Engineer: What is the target, and where does the binder sit?

Analyst: It is an acylphosphatase from Lactobacillales. The site is one helix with neighbouring loops and strands. All structures here are computed, and each mutation's effect is a model's prediction rather than a measurement.

Engineer: The target sequence is MRKKLVFHGKLSEGGVKYVAQRYAMQFHLTGVSSRGPEGTVVAEVQGNEDAIDQFKKKMAAGNQFFSVDKIDEETIPEIDEKMFRIG

The starting design, a 94-residue minibinder, is DELSEEEVYERLKEKLEKALEIVEKDDDDEIVKKVKRILEKMVQLFVRNEKQMNPRLKKIEMKLFKIGAVVENGKGKDLRKELKDLIEDILKLM

A model of the two together, with the target as the first chain:
């Protein structure tokens, strides 16, 4: 399955696109992370539903440089891809 | 393929030294493009060697994410200086 996730919070200082890469790879997800509107980070992640749930939990936990207040979620069509990239 | 902790440091140092050369020699557009790619490879290195992660390597990883934030801002006035300072700070941890 593929999901579009929009992360809201304090996201400017933490390199959050690369944090998304780190966890997506850990959970064997393909997709892309990019900056979204109004200070958000958008991650499209594709793979196993349980892996997507683990990815969401890791991102929601934040770290000392960023925090996540809310995640908007939408199921979107799968695409043929082999890796997670930085948009 | 499992690397020893020492091998992880050697691979990180190699990539960081390459990034430093790019920061000193290339224009801003090429710096952003090439450093982004090197950072992506360093993130891969950490994921593949999760068993070797320790407090020192976790500190290095957090500083690498700060490089990501600088690259996202791209064509800022002091891109070169900010990247050089961050890369050198990380190399001092090794």
């Amino acid at each position: 399955m593929r999901k579009k996730l929009v992360f809201h919070g304090k996201l400017s200082e933490g390199g959050v696109k690369y944090v998304a890469q780190r966890y997506a790879m850990q959970f064997h997800l393909t997709g892309v992370s990019s900056r979204g509107p109004e200070g958000t980070v958008v991650a499209e992640v594709q793979g196993n539903e349980d892996a997507i749930d683990q990815f969401k939990k890791k991102m929601a936990a934040g770290n000392q440089f960023f925090s996540v207040d809310k995640i908007d979620e939408e199921t979107i069509p799968e695409i043929d891809e082999k890796m997670f990239r930085i948009g | 393929d499992e690397l020893s902790e020492e091998e992880v440091y050697e691979r990180l140092k190699e990539k960081l030294e390459k990034a430093l050369e790019i920061v000193e020699k290339d224009d801003d557009d090429e710096i952003v493009k090439k450093v982004k790619r090197i950072l992506e490879k360093m993130v891969q290195l950490f994921v593949r060697n999760e068993k070797q992660m320790n407090p020192r390597l976790k500190k290095i990883e957090m500083k690498l994410f700060k490089i990501g934030a600088v690259v996202e801002n791209g064509k800022g006035k002091d891109l070169r200086k900010e990247l050089k300072d961050l890369i050198e700070d990380i190399l001092k941890l090794m």

The first trial is V43I. The binder's Val43, in helix 2, rests against the target's Gln21 and Arg22.

Analyst: Predicted affinity rises, making this the current lead. Ile43 keeps Arg22 and trades Gln21 for the target's Tyr18. The extra carbon may fill the space beside that ring better.

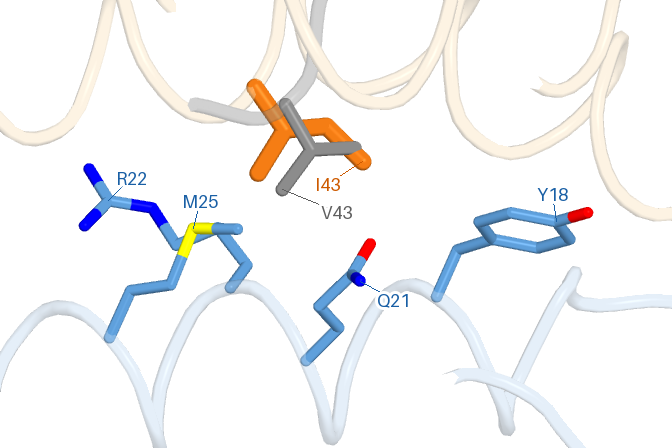
V43I near the target's Tyr18, Gln21, Arg22 and Met25, with the old side chain gray, the new one orange and target residues blue. Only one of the repeated predictions is pictured each time, with dashes for its possible hydrogen bonds; the text counts only contacts that most of the models share.

Engineer: What about E61D? Glu61, in binder helix 3, lies against the target's Arg22 and forms a salt bridge with it.

Analyst: The modelled interaction gets far weaker, with no reliable placement of the binder. Aspartate keeps the charge but is one carbon shorter, so reach probably matters.

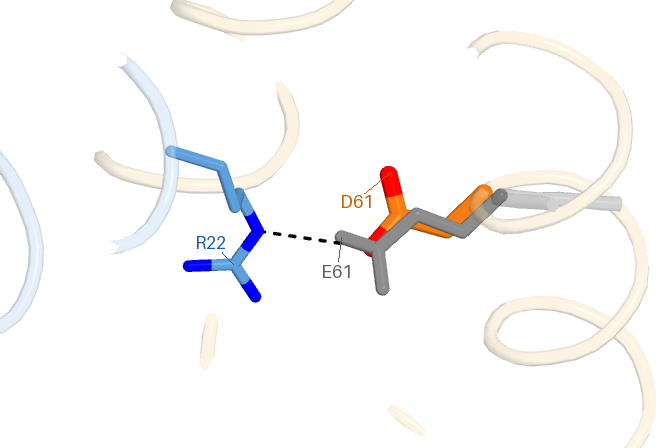
E61D beside the target's Arg22.

Engineer: And G68V? Gly68, in binder helix 3, only grazes the target's Tyr18.

Analyst: That is a much poorer predicted binder, and its position is uncertain. A branched side chain may not fit so close to the target.

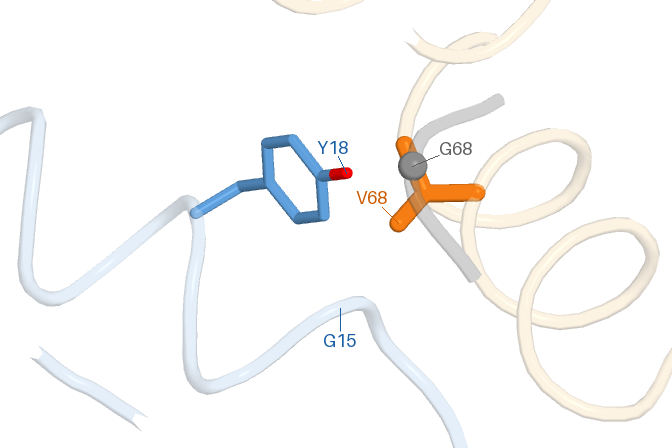
G68V with the target's Gly15 and Tyr18.

Engineer: Next is L39F+E72G. Leu39, in binder helix 2, touches the target's Tyr18, while Glu72, in helix 3, forms salt bridges with the target's Lys17 and Arg35.

Analyst: Predicted affinity falls sharply. Phe39 still meets Tyr18, but Ile43 no longer does, and Gly72 makes no lasting contact. Losing the salt bridges is a plausible cause, though either mutation could be responsible.

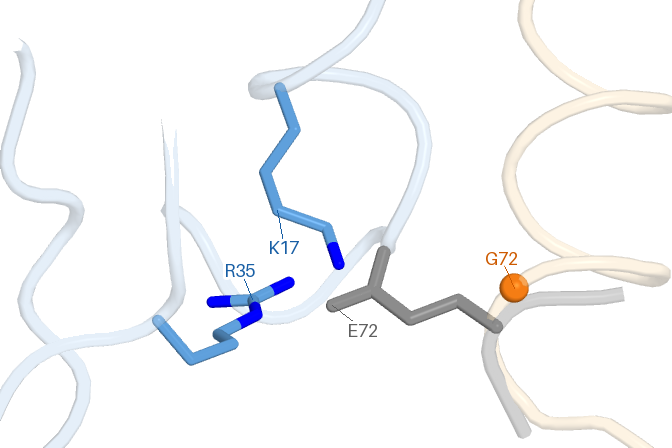
E72G with the target's Lys17 and Arg35.

Engineer: How about L39W+F65Y? Leu39 meets the target's Tyr18, and the binder's Phe65, in helix 3, sits against the target's Tyr18, Val19 and Arg22.

Analyst: The pair is predicted to be very damaging, and the model cannot settle on a complex. A bulky tryptophan or an added hydroxyl could each disturb the snug packing around Tyr18.

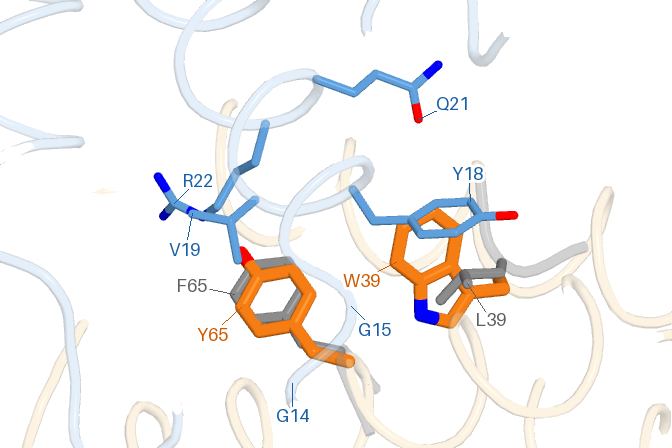
L39W+F65Y among the target's Gly14, Gly15, Tyr18, Val19, Gln21 and Arg22.

Engineer: Then K66E+E72R. In the current lead, Lys66 in helix 3 bonds to the backbone and side chain of the target's Glu13 and touches the target's Phe65. Glu72 pairs with the target's Lys17 and Arg35.

Analyst: The modelled interaction is much weaker. Glu66 keeps only the target's Phe65, and Arg72 puts a positive charge beside Arg35. Both reversals remove salt bridges, so mismatched charge is the likely explanation, though their shares are unknown.

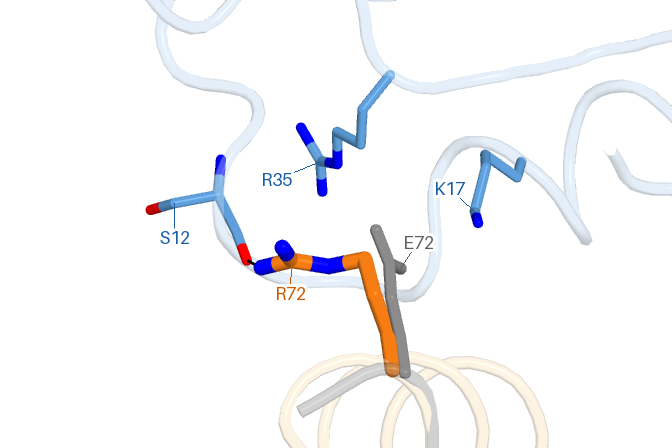
E72R near the target's Ser12, Lys17 and Arg35.

Engineer: What does G68P do, where the binder's glycine just brushes the target's Tyr18?

Analyst: It is predicted to be tolerated, with no clear gain, so the current lead stays. Pro68 nestles against the target's Gly15 and Tyr18, while the binder's Glu72 loses its Arg35 salt bridge. Proline's compact ring may fit where valine's branches do not.

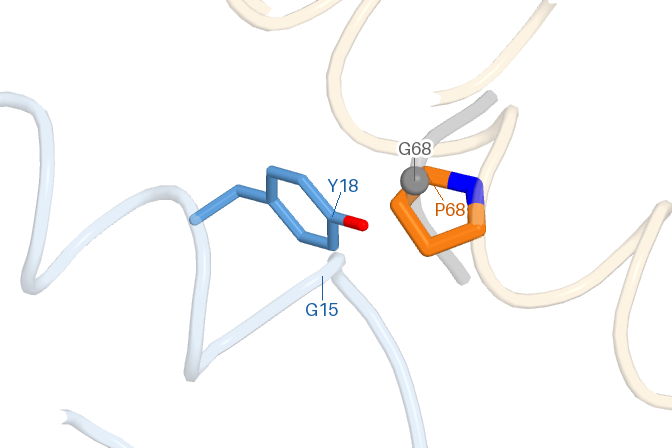
G68P with the target's Gly15 and Tyr18.

Engineer: Consider L39M+E61M. The binder's Leu39 contacts the target's Tyr18, and Glu61 pairs with the target's Arg22.

Analyst: Predicted affinity drops steeply, leaving no dependable structure of the complex. Methionine cannot form Glu61's salt bridge, which may explain it, but Met39 could also contribute.

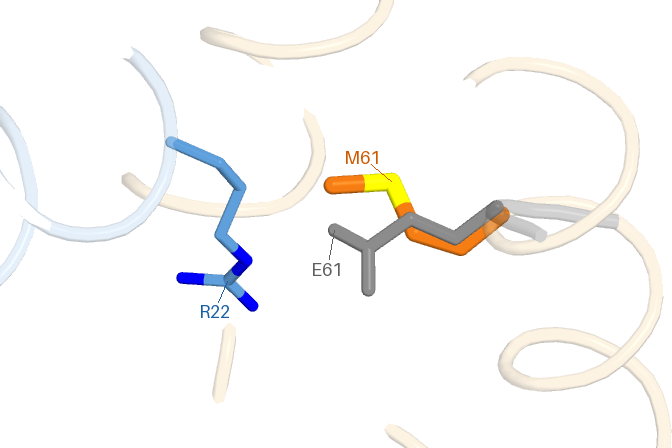
E61M, laid onto the earlier design's pose, beside the target's Arg22.

Engineer: And E50W? Glu50, in binder helix 2, also has a salt bridge to the target's Arg22.

Analyst: This is a poorer predicted binder. Trp50 hardly reaches Arg22, so it seems to give up a charge pair for bulk that finds little to rest on.

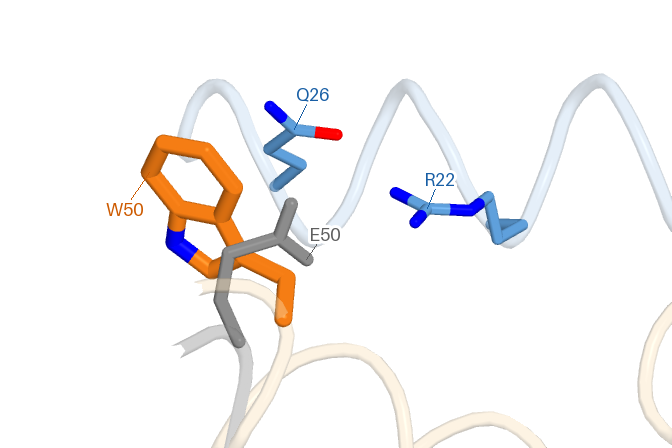
E50W with the target's Arg22 and Gln26.

Engineer: Now V47A. Val47, in binder helix 2, contacts the target's Arg22, Met25 and Gln26.

Analyst: It is predicted to be advantageous and becomes the current lead. Ala47 keeps Met25 and Gln26, while the binder's Phe46 gains contact with Arg22, and Glu50 with Gln26. A smaller side chain may let the helices settle closer.

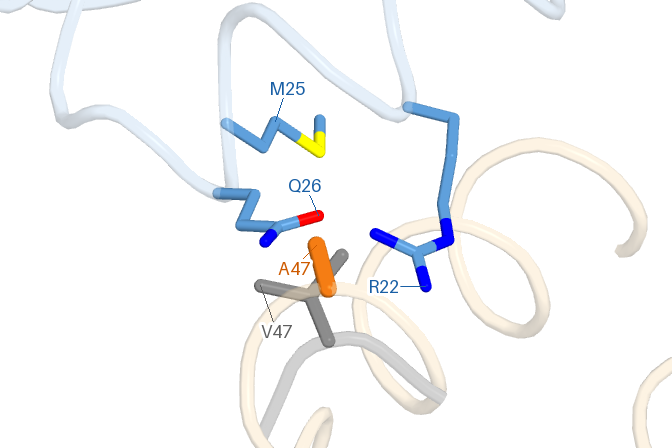
V47A facing the target's Arg22, Met25 and Gln26.

Engineer: What of A47D+A69Y? The binder's Ala47 touches the target's Met25 and Gln26, and Ala69, in helix 3, skims the target's Glu13 and Gly15.

Analyst: The modelled interaction weakens greatly, and the binder has no trustworthy position. Burying a charge beside Met25 or pushing a large ring toward the target's loop could each be costly.

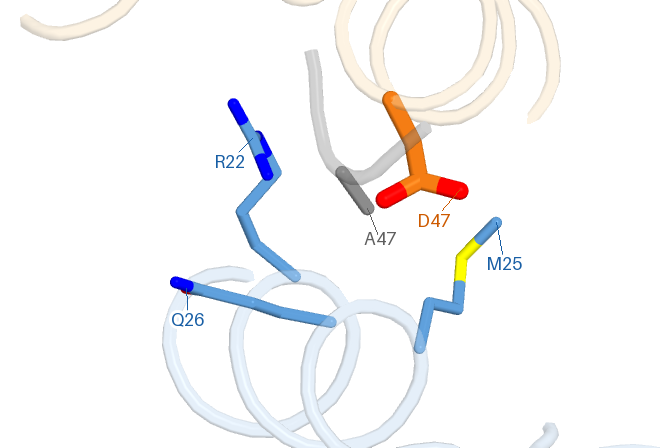
A47D facing the target's Arg22, Met25 and Gln26.

Engineer: How does G68N fare? The binder's Gly68 still has only glancing contact with the target's Tyr18.

Analyst: It is a far poorer predicted binder, without a well-defined complex. With valine also disfavored and proline tolerated, the spot appears to have little room for a projecting side chain.

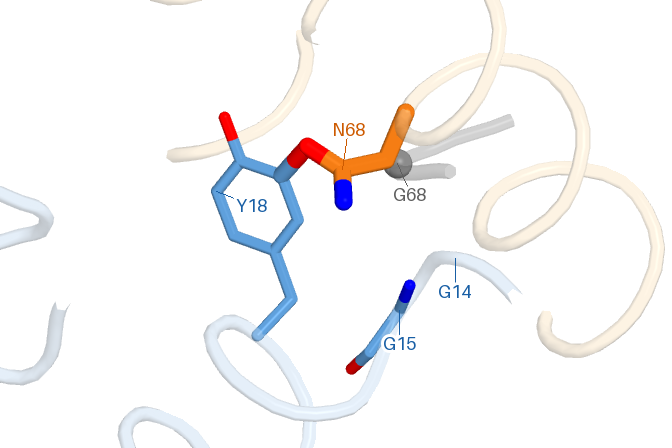
G68N near the target's Gly14, Gly15 and Tyr18.

Engineer: Next, F46L+E61N. The binder's Phe46, in helix 2, and Glu61 both lie against the target's Arg22, Glu61 with its salt bridge.

Analyst: Predicted affinity falls. Leu46 scarcely touches Arg22, and Asn61 offers a hydrogen bond in place of the salt bridge. Both probably loosen the hold on that arginine. The contacts don't explain why this costs less than E61D.

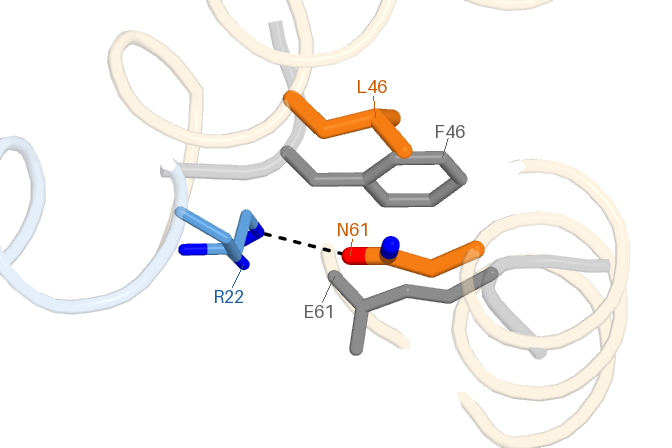
F46L+E61N around the target's Arg22.

Engineer: And E40M? Glu40, in binder helix 2, leans on the target's Gln21.

Analyst: Predicted affinity is about unchanged, so it is not kept. Met40 reaches the target's Tyr18, Gln21 and Ile86, but the binder's Glu72 loses its salt bridge to Arg35. Gains and losses may cancel.

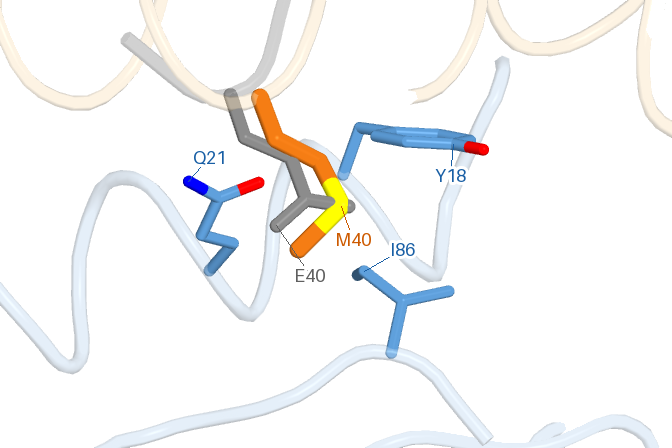
E40M with the target's Tyr18, Gln21 and Ile86.

Engineer: Then V8I+E72D. Val8, in binder helix 1, has no regular target contact, and Glu72 bridges the target's Lys17 and Arg35.

Analyst: The modelled interaction gets stronger, and both mutations join the current lead. Asp72 keeps both salt bridges and now lies against Arg35 rather than Lys17, while Ile8 stays off the interface. The shorter acid may fit better, but an indirect effect of Ile8 cannot be excluded.

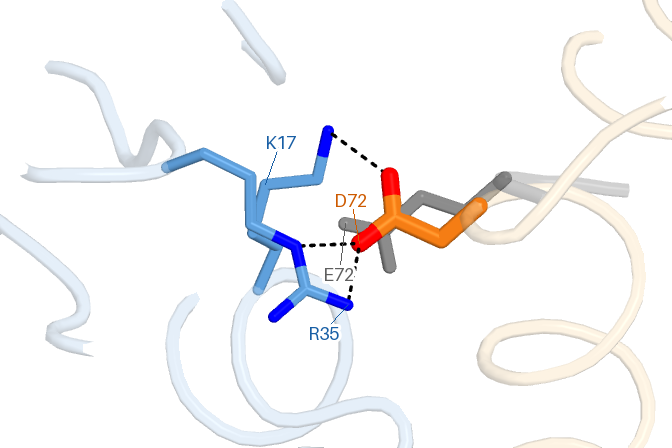
E72D with the target's Lys17 and Arg35.

Engineer: What about M94V? Met94 ends the binder and makes no lasting contact with the target.

Analyst: It is predicted to be neutral, and the current lead stands. Val94 likewise stays clear of the target, which probably explains the indifference.

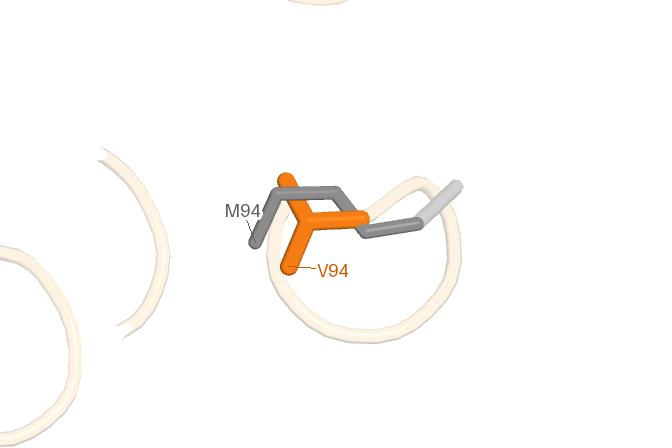
M94V, with no target residue close enough to be drawn.

Engineer: Now E40F+E50A. The binder's Glu40 touches the target's Ile86 and has a backbone hydrogen bond to Gln21. Glu50 pairs with the target's Arg22 and touches Gln26.

Analyst: This is a better predicted binder and takes over as the current lead. Phe40 keeps the hydrogen bond and spreads across the target's Gln21, Met25, Met83 and Ile86, while Ala50 retains only Gln26. The ring plausibly suits that largely hydrophobic patch, though neither mutation is tested alone. Glu50's salt bridge appears dispensable in this setting.

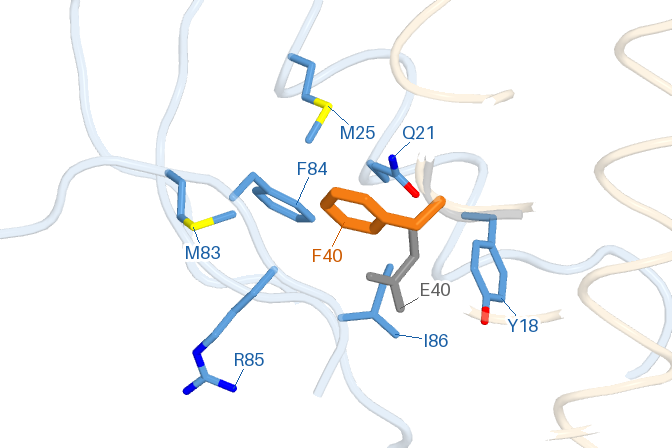
E40F among the target's Tyr18, Gln21, Met25, Met83, Phe84, Arg85 and Ile86.

Engineer: And L39F+M62L? The binder's Leu39 meets the target's Tyr18, and Met62, in helix 3, meets the target's Asn63.

Analyst: Together they are predicted to be severely damaging. Phe39 keeps Tyr18 and Leu62 adds the target's Gln64, but the binder's Phe40 loses Ile86 and its hydrogen bond to Gln21. The larger residue at 39 may displace helix 2, although Leu62 could share the blame.

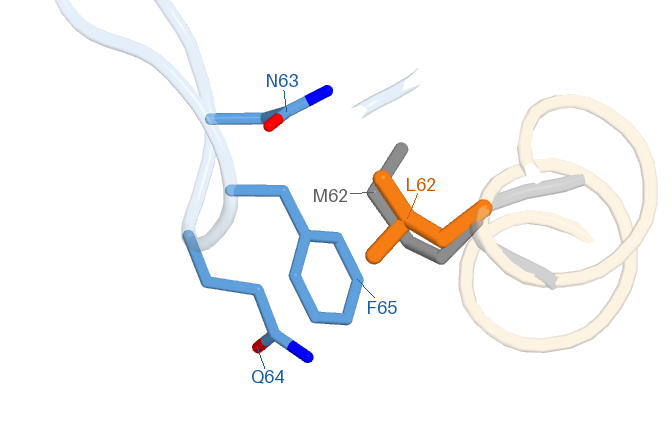
M62L near the target's Asn63, Gln64 and Phe65.

Engineer: How about N73F? Asn73, in binder helix 3, lightly touches the target's Ser12 and Arg35.

Analyst: The modelled interaction gets weaker, so it is not kept. Phe73 finds no stable partner, and the binder's Phe40 again loses Ile86 and its hydrogen bond. The ring may suit these polar surroundings poorly and shift the binder.

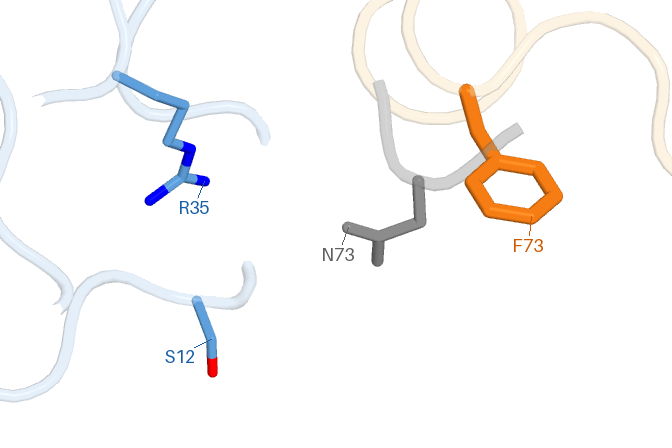
N73F with the target's Ser12 and Arg35.

Engineer: Which design comes out best overall?

Analyst: The one carrying V8I+E40F+V43I+V47A+E50A+E72D. It is a far better predicted binder than the start, with a confidently modelled interface. Its sequence is DELSEEEIYERLKEKLEKALEIVEKDDDDEIVKKVKRILFKMIQLFARNAKQMNPRLKKIEMKLFKIGAVVDNGKGKDLRKELKDLIEDILKLM

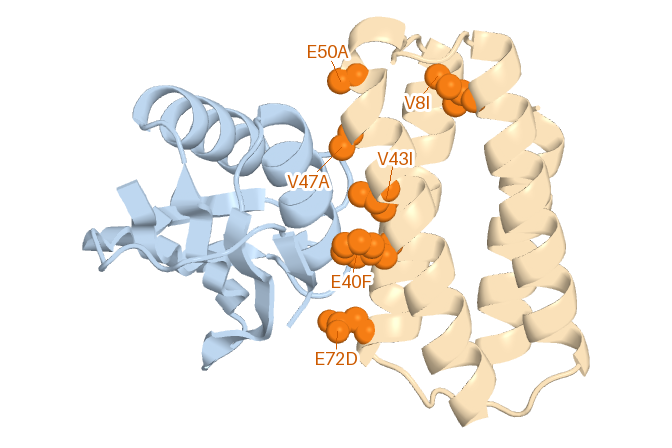
The final complex, with the target pale blue, the binder pale orange and side chains that differ from the start as orange spheres.

Engineer: So what does this target want from a binder?

Analyst: The predictions favor a close, mostly hydrophobic fit along the target's helix: binder Leu39 against Tyr18, Ile43 against Gln21 and Arg22, a small alanine at 47, and binder Phe65 over Tyr18, Val19 and Arg22. The best design also sets Phe40 on the target's Met25, Met83 and Ile86, a gain made together with Ala50.

Around that core, they favor complementary charges: a full-length glutamate at binder position 61 for the target's Arg22, an acid at 72 for Lys17 and Arg35, and lysine at 66 for Glu13.

They disfavor shortening Glu61, valine or asparagine at 68, tryptophan at 50 and phenylalanine at 73. On evidence from paired mutations only, they also argue against replacing Leu39 or binder Phe65, putting a charge at 47 or bulk at 69, and removing or reversing the charges that meet the target at 61, 66 and 72.